# A nanobody interface on a bacterial YCII-related protein

## The starting design

The target is a bacterial YCII-related domain-containing protein, and the binder is a nanobody. None of these designs has been made or assayed; all structures and binding effects are computed.

Target sequence: MNEYALIMRHEDGTKIASPEQMQIWMKQTMDWIGSIAAQNKFVSGTGLPFDDALVVHSNNMVTNGPFGEIKETIGGFVIVKAESAHEAAEFAKGCPVLQGEGNTMEVRRIAKNDGTHQKFKRPL

Starting nanobody: QVQLVESGGGLVQAGGSLRLSCVVSGSISDNTVMGWYRQAPGKQRELVAAITSSGTEFYVDSVKGRFTISKDNAKKTVYLQMNSLKPEDTADYFCNLRPILSPREQVWGQGTQVTVSS

A model of the two together, with the target as the first chain:
């Protein structure tokens, strides 16, 4: 069982939708997360609002964020348990973000803590 | 402070039916999952069925078509209708309430025993 980040990429919904539509999308998203949680396969997640965002560059210059082109900006993520990236991708297909043309869900395996070196224990 | 109280367990013949109830006392936050789990002697507690606040249902394969989860928001109650019971369904059944975004704050009931005789 591995953990996978499901990364939502979309444009700022506040610029294309009414507050009422935004509430509908939020409710649909919570229901989608709930369906994964009902299977004991949801770990965590959060939205990343587009306001109050900055980008820090390698020259220490700071510009207004968020980083990325329209519909390629990260708008949130969830972490799920799955046996493979393909199983995690099946979860991602249910995300309401994919109702928007050009939006994507990126599936990325989360690295395990490799500092755990115990591979054997001598029986006592 | 949220508390869960299960009822409806008992002894039943194979092929019979039982309806479990889970009454919630206290305040329920939005965006929760409620579910039924079971634990047979010497086994780990396993998920049986779950329902989201919006009414989306999930069932493990071993109970699909036989068990139905439902809720009554006015009574703050979740039900598990168990039909076509098998001896393998014998277990303690536990109600669970889990906030989706804060799963560590989950709450368990005390459990209700279901025994299915052959």
């Amino acid at each position: 069982m591995n953990e996978y980040a499901l990364i939502m990429r979309h444009e700022d919904g506040t610029k294309i939708a009414s507050p009422e539509q935004m509430q509908i999308w939020m409710k649909q998203t919570m229901d989608w997360i709930g369906s994964i949680a009902a299977q004991n396969k949801f770990v965590s997640g959060t939205g990343l609002p587009f306001d109050d965002a900055l980008v820090v560059h390698s020259n220490n210059m700071v510009t207004n964020g968020p980083f990325g082109e329209i519909k390629e900006t990260i708008g949130g993520f969830v972490i799920v348990k799955a046996e493979s990236a393909h199983e995690a991708a099946e979860f991602a297909k249910g995300c309401p973000v994919l109702q928007g043309e050009g939006n994507t869900m990126e599936v990325r395996r989360i690295a395990k803590n490799d500092g755990t070196h115990q591979k054997f224990k001598r029986p006592l | 402070q949220v508390q869960l109280v299960e009822s409806g367990g008992g002894l039943v013949q194979a092929g019979g039916s039982l309806r479990l109830s889970c009454v919630v006392s206290g305040s329920i936050s939005d965006n929760t999952v409620m579910g039924w789990y079971r634990q047979a002697p010497g086994k780990q507690r396993e998920l049986v069925a779950a329902i989201t606040s919006s009414g989306t249902e999930f069932y493990v394969d071993s109970v699909k078509g036989r068990f139905t989860i439902s809720k009554d928001n006015a009574k703050k109650t979740v039900y598990l209708q168990m039909n076509s019971l098998k001896p393998e369904d014998t277990a303690d059944y536990f109600c669970n309430l889990r906030p989706i975004l804060s799963p560590r704050e989950q709450v368990w009931g005390q459990g209700t025993q279901v025994t299915v005789s052959s």

Numbering is sequential along each chain and follows no antibody scheme. The nanobody sits on a target helix spanning M30 to Q39 and on the loop after it. In CDR1, N31 touches target M30, and V33 lies against target G34 and A38. In CDR2, T52, S54 and T56 hydrogen-bond to target D31, while A50, F58 and framework L47 cover target A38 and Q39. Framework Y37 and CDR3 R98 hydrogen-bond to target N40. Also in CDR3, I100 and L101 meet a hydrophobic patch around target M30 and F42.

Each round changes the template, meaning the best design so far.

## CDR3 and the helix face

Round 1. Effect of R98->T/L101->I on predicted target engagement: greatly reduced relative to the template. The variant has no reliable pose. Threonine probably cannot reach target N40 as arginine does, and isoleucine branches closer to the backbone than the leucine that rests on target M30 and F42. Either change could be responsible.

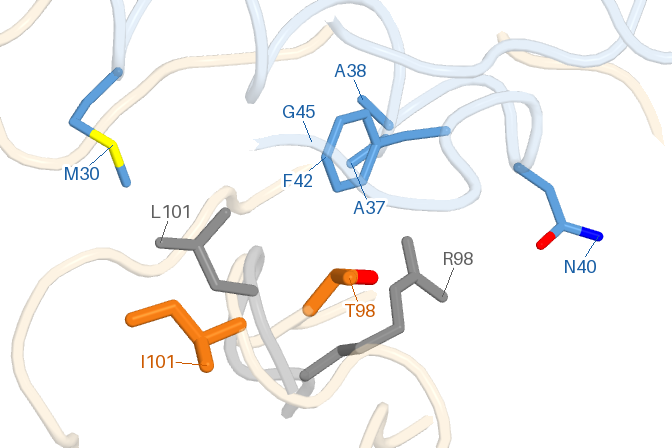
R98->T/L101->I near target M30, N40 and F42, with old side chains in gray, new ones in orange and target residues in blue. Throughout, dashed lines are the polar contacts of just the one model drawn; the discussion ignores those that don't recur across predictions.

Round 2. What V33->T/L101->V does to predicted binding is reduce it sharply. No convincing complex forms in the model. Threonine brings a hydroxyl to the nonpolar contact with target G34 and A38, and valine shortens the reach toward target M30 and F42, so both may weaken hydrophobic packing.

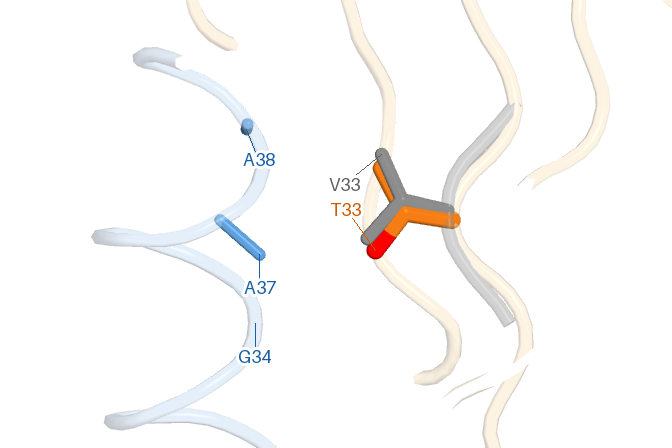
V33->T, laid onto the template's pose, beside target G34, A37 and A38.

Round 3. Under F58->H/I100->A, the modelled affinity moves downward. The pose becomes uncertain. Histidine offers target A38 and Q39 a smaller, more polar ring, while alanine removes most of the side chain that covers target M30, I33, G34 and F42. Lost surface at either site is a plausible cause.

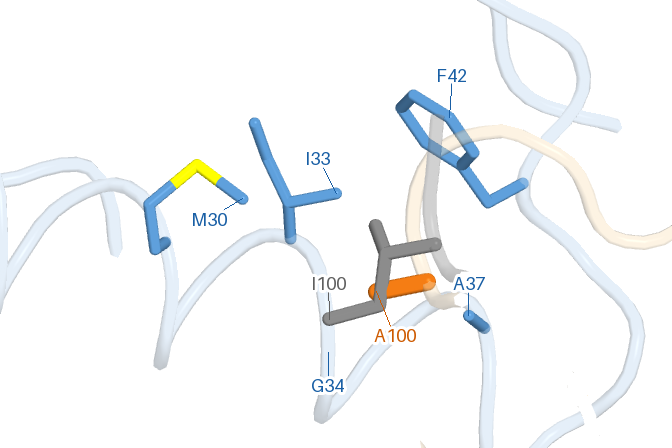
I100->A beside target M30, I33, G34 and F42.

Round 4. Effect of F58->W/I100->Q on predicted engagement: improved, and this variant becomes the template. Tryptophan keeps the contact with target A38 and Q39 using a broader ring. Glutamine gives up target F42 but still lies against target I33 and G34, and it adds a hydrogen bond to the backbone of target M30. Its methylenes can pack while its amide meets a polar partner, which may suit this site.

Nearby, R98 now also packs against target N40, L101 gains target I33 and P103 reaches target V43, while V33 leaves target A38. The benefit cannot be assigned to either change alone.

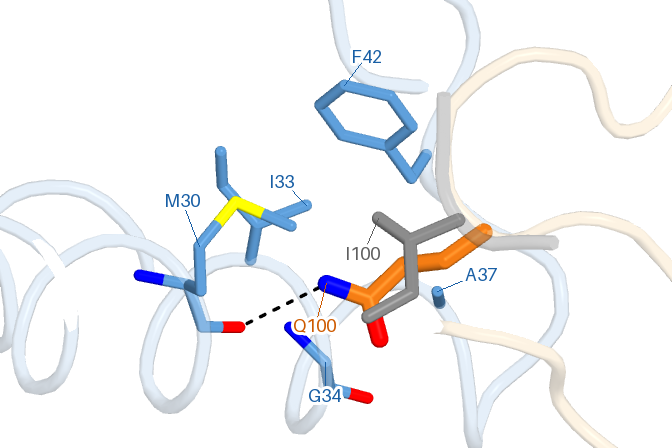
I100->Q beside target M30, I33, G34 and F42.

Round 5. What S54->Y/Q100->L does to predicted binding is weaken it severely. The model finds no dependable placement. Leucine cannot make the glutamine's hydrogen bond to the target M30 backbone. S54 only grazes target D31 in this template, but a tyrosine ring there may crowd the helix.

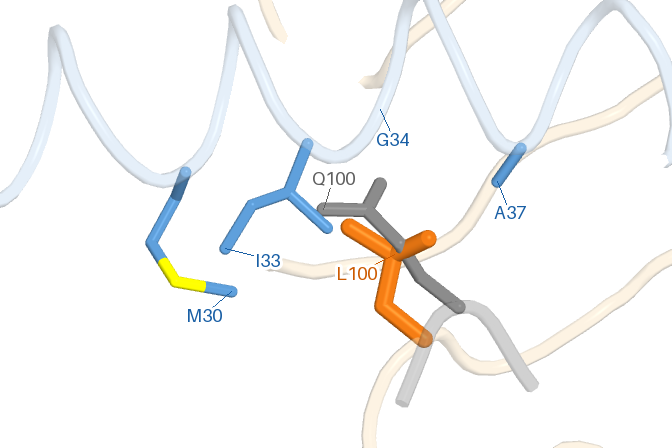
Q100->L beside target M30, I33, G34 and A37.

## The CDR2 flank

Round 6. Under T56->I/W58->Y, the predicted affinity moves upward, and both changes enter the template. T56 has only a marginal contact with target S35, whereas isoleucine packs against both D31 and S35 of the target. It retains threonine's beta branch and adds nonpolar surface, which may fill a gap along the helix. Tyrosine preserves the aromatic cover over target A38 and Q39. The new contacts point toward position 56, although the two changes are not separated.

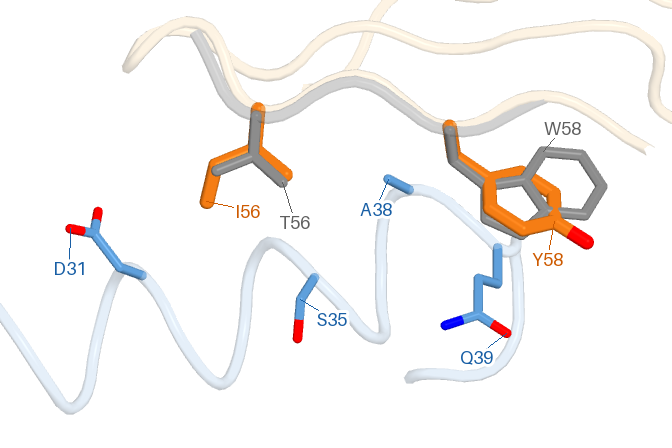
T56->I/W58->Y against target D31, S35, A38 and Q39.

Round 7. Effect of I56->Q/L101->G/P103->R on computed engagement: far below the template. No credible pose remains. Glutamine puts a flexible polar group against target D31 and S35, and glycine removes the side chain covering target M30, I33 and F42. Arginine replaces the rigid proline beside target V43. Together with the glycine, this could also loosen CDR3.

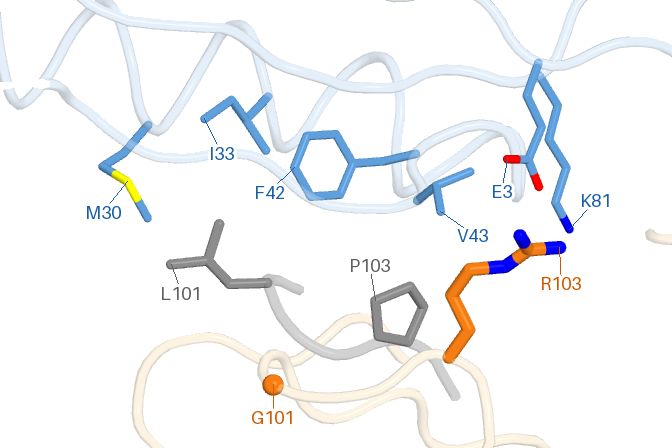
L101->G/P103->R, laid onto the template's pose, near target M30, I33, F42 and V43.

## Around target N40

Round 8. What R98->P/L101->M does to predicted binding is reduce it steeply. The variant cannot be placed with confidence. Proline has no donor for the hydrogen bond to target N40 and restricts the backbone at the base of CDR3. Methionine remains hydrophobic, but its flexible chain may fit target M30, I33 and F42 less snugly than leucine.

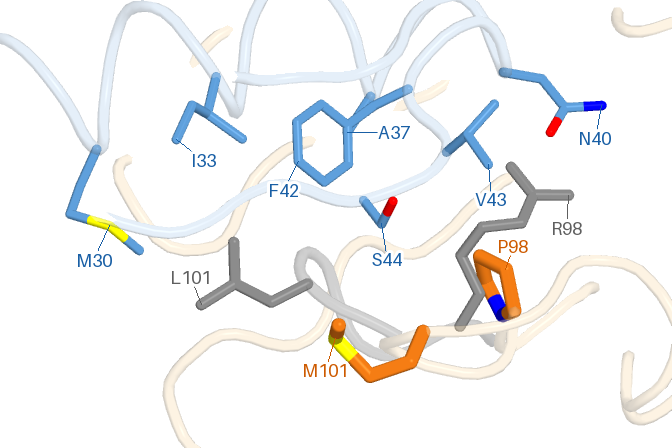
R98->P/L101->M, laid onto the template's pose, near target M30, I33, N40 and F42.

Round 9. Under V33->P/R98->F, the expected affinity falls a long way. The binding mode is unresolved. V33 rests on target A37 in the template, and proline may distort this part of CDR1. Phenylalanine supplies bulk at position 98 but cannot hydrogen-bond to target N40 as arginine does.

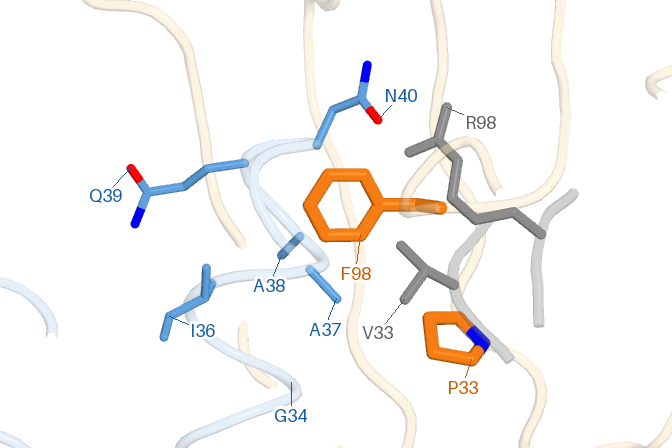
V33->P/R98->F, laid onto the template's pose, near target A37, A38 and N40.

Round 10. Effect of I56->L/R98->M on predicted engagement: strongly reduced. The model again settles on no firm pose. Leucine shifts the branch point of the side chain lying on target D31 and S35. Methionine approaches arginine's length but lacks its charge and donors. Every replacement of R98 removes the group that bonds to target N40, suggesting that this bond matters, though each comes with a second change.

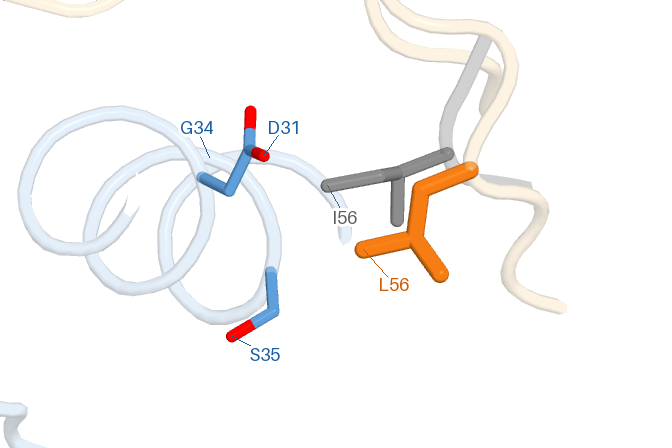
I56->L beside target D31, G34 and S35.

## Position 58 and the end of the helix

Round 11. What S54->D/Y58->T does to modelled binding is lower it greatly. No trustworthy pose emerges. S54 hydrogen-bonds to target D31 in the current template, so aspartate would place two negative charges close together. Threonine also removes the ring that spans target A38 and Q39.

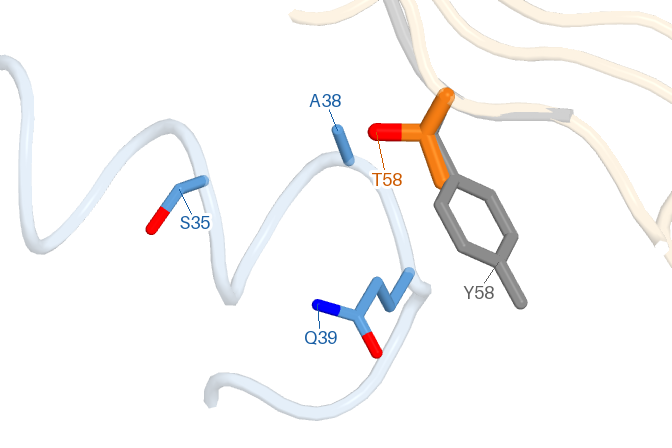
Y58->T, laid onto the template's pose, near target S35, A38 and Q39.

Round 12. Under Y58->N/L101->Y, the predicted affinity drops sharply. The complex is poorly defined. Asparagine, like histidine and threonine, probably covers too little of target A38 and Q39. Tyrosine at 101 may be too bulky or too polar for the patch formed by target M30, I33 and F42.

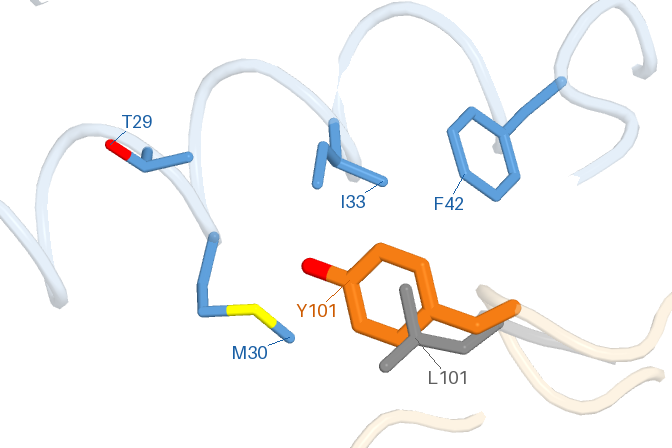
L101->Y, laid onto the template's pose, near target M30, I33 and F42.

## The edge at target M30

Round 13. Effect of N31->R/A50->V on predicted engagement: much reduced. There is no well-supported pose. Arginine puts a long, positively charged side chain where N31 touches target M30. A50 faces target A38 directly, and valine's extra methyl groups may hold the two surfaces apart.

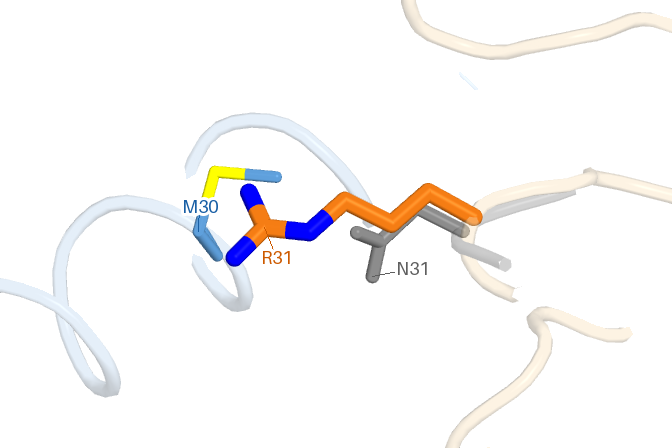
N31->R, laid onto the template's pose, beside target M30.

Round 14. What L101->F/P103->Y does to predicted binding is reduce it substantially. Here the pose survives: phenylalanine still meets target M30, I33 and F42, and tyrosine still meets target V43. The contacts therefore do not explain the loss. Poorer fit of the larger rings, or loss of proline's rigidity, is possible.

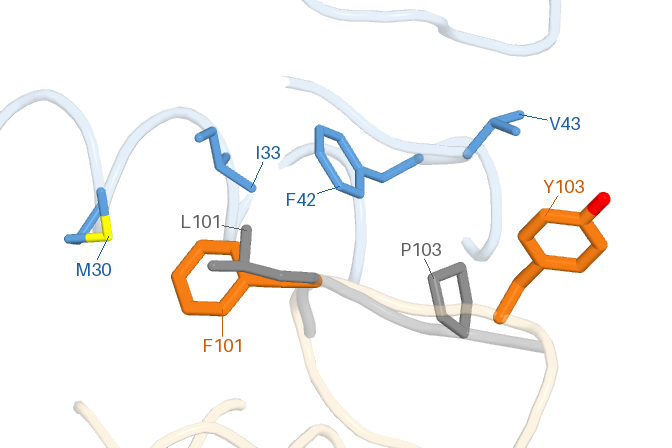
L101->F/P103->Y against target M30, I33, F42 and V43.

Round 15. Under N31->E/T32->I/M34->V, the predicted affinity moves upward, and the variant becomes the template. Glutamate only brushes target M30, where asparagine had packed. Binder positions 32 and 34 have no persistent target contact before or after. The contacts offer no explanation, although the two beta-branched residues might help set the shape of CDR1.

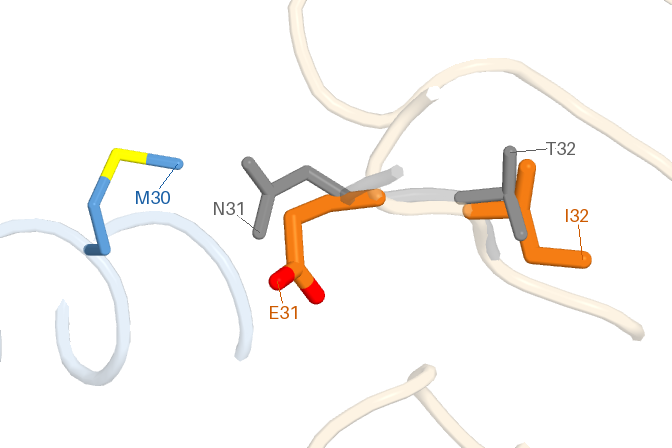
N31->E/T32->I near target M30.

## The resulting design

The best design overall comes from round 15 and carries N31->E/T32->I/M34->V/T56->I/F58->Y/I100->Q. Its predicted binding is far better than that of the starting nanobody, and its modelled interface is moderately confident.

Final nanobody: QVQLVESGGGLVQAGGSLRLSCVVSGSISDEIVVGWYRQAPGKQRELVAAITSSGIEYYVDSVKGRFTISKDNAKKTVYLQMNSLKPEDTADYFCNLRPQLSPREQVWGQGTQVTVSS

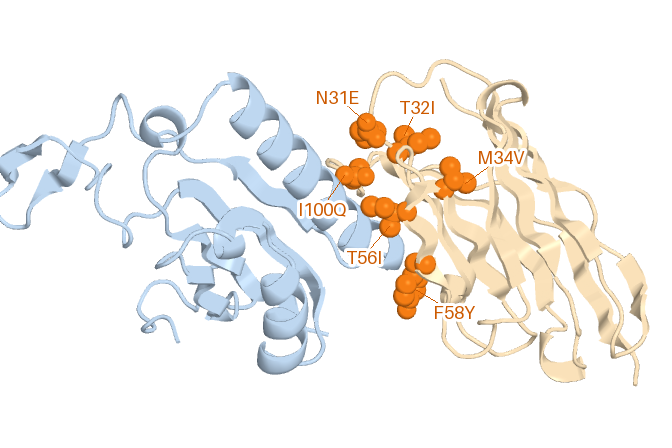
The final complex, with the target in pale blue, the binder in pale orange and side chains that differ from the start as orange spheres.

## What this target wants from a binder

Every round combines changes, so preferences at single positions are inferences. In CDR3, the predictions favor arginine at 98 to bond with target N40, and glutamine at 100 to pack along the helix and bond to the target M30 backbone. They favor leucine at 101 over target M30, I33 and F42, and proline at 103 against target F42 and V43. Every variant replacing R98 or L101 fares far worse, even when the replacement for leucine is hydrophobic.

In CDR2, the predictions favor a small hydrogen-bond donor at 54 facing target D31, isoleucine at 56 over target D31 and S35, and a large aromatic residue such as tyrosine at 58 over target A38 and Q39. Compact V33, A50 and T52 lie against target A37, A38 and G34 respectively, and framework L47 meets target Q39. E31, I32 and V34 in CDR1 are favored as a set, for reasons that remain unclear.

The predictions argue against negative charge at 54, added bulk at 50 or 54, smaller polar residues at 58, alanine at 100, and proline at 33 or 98.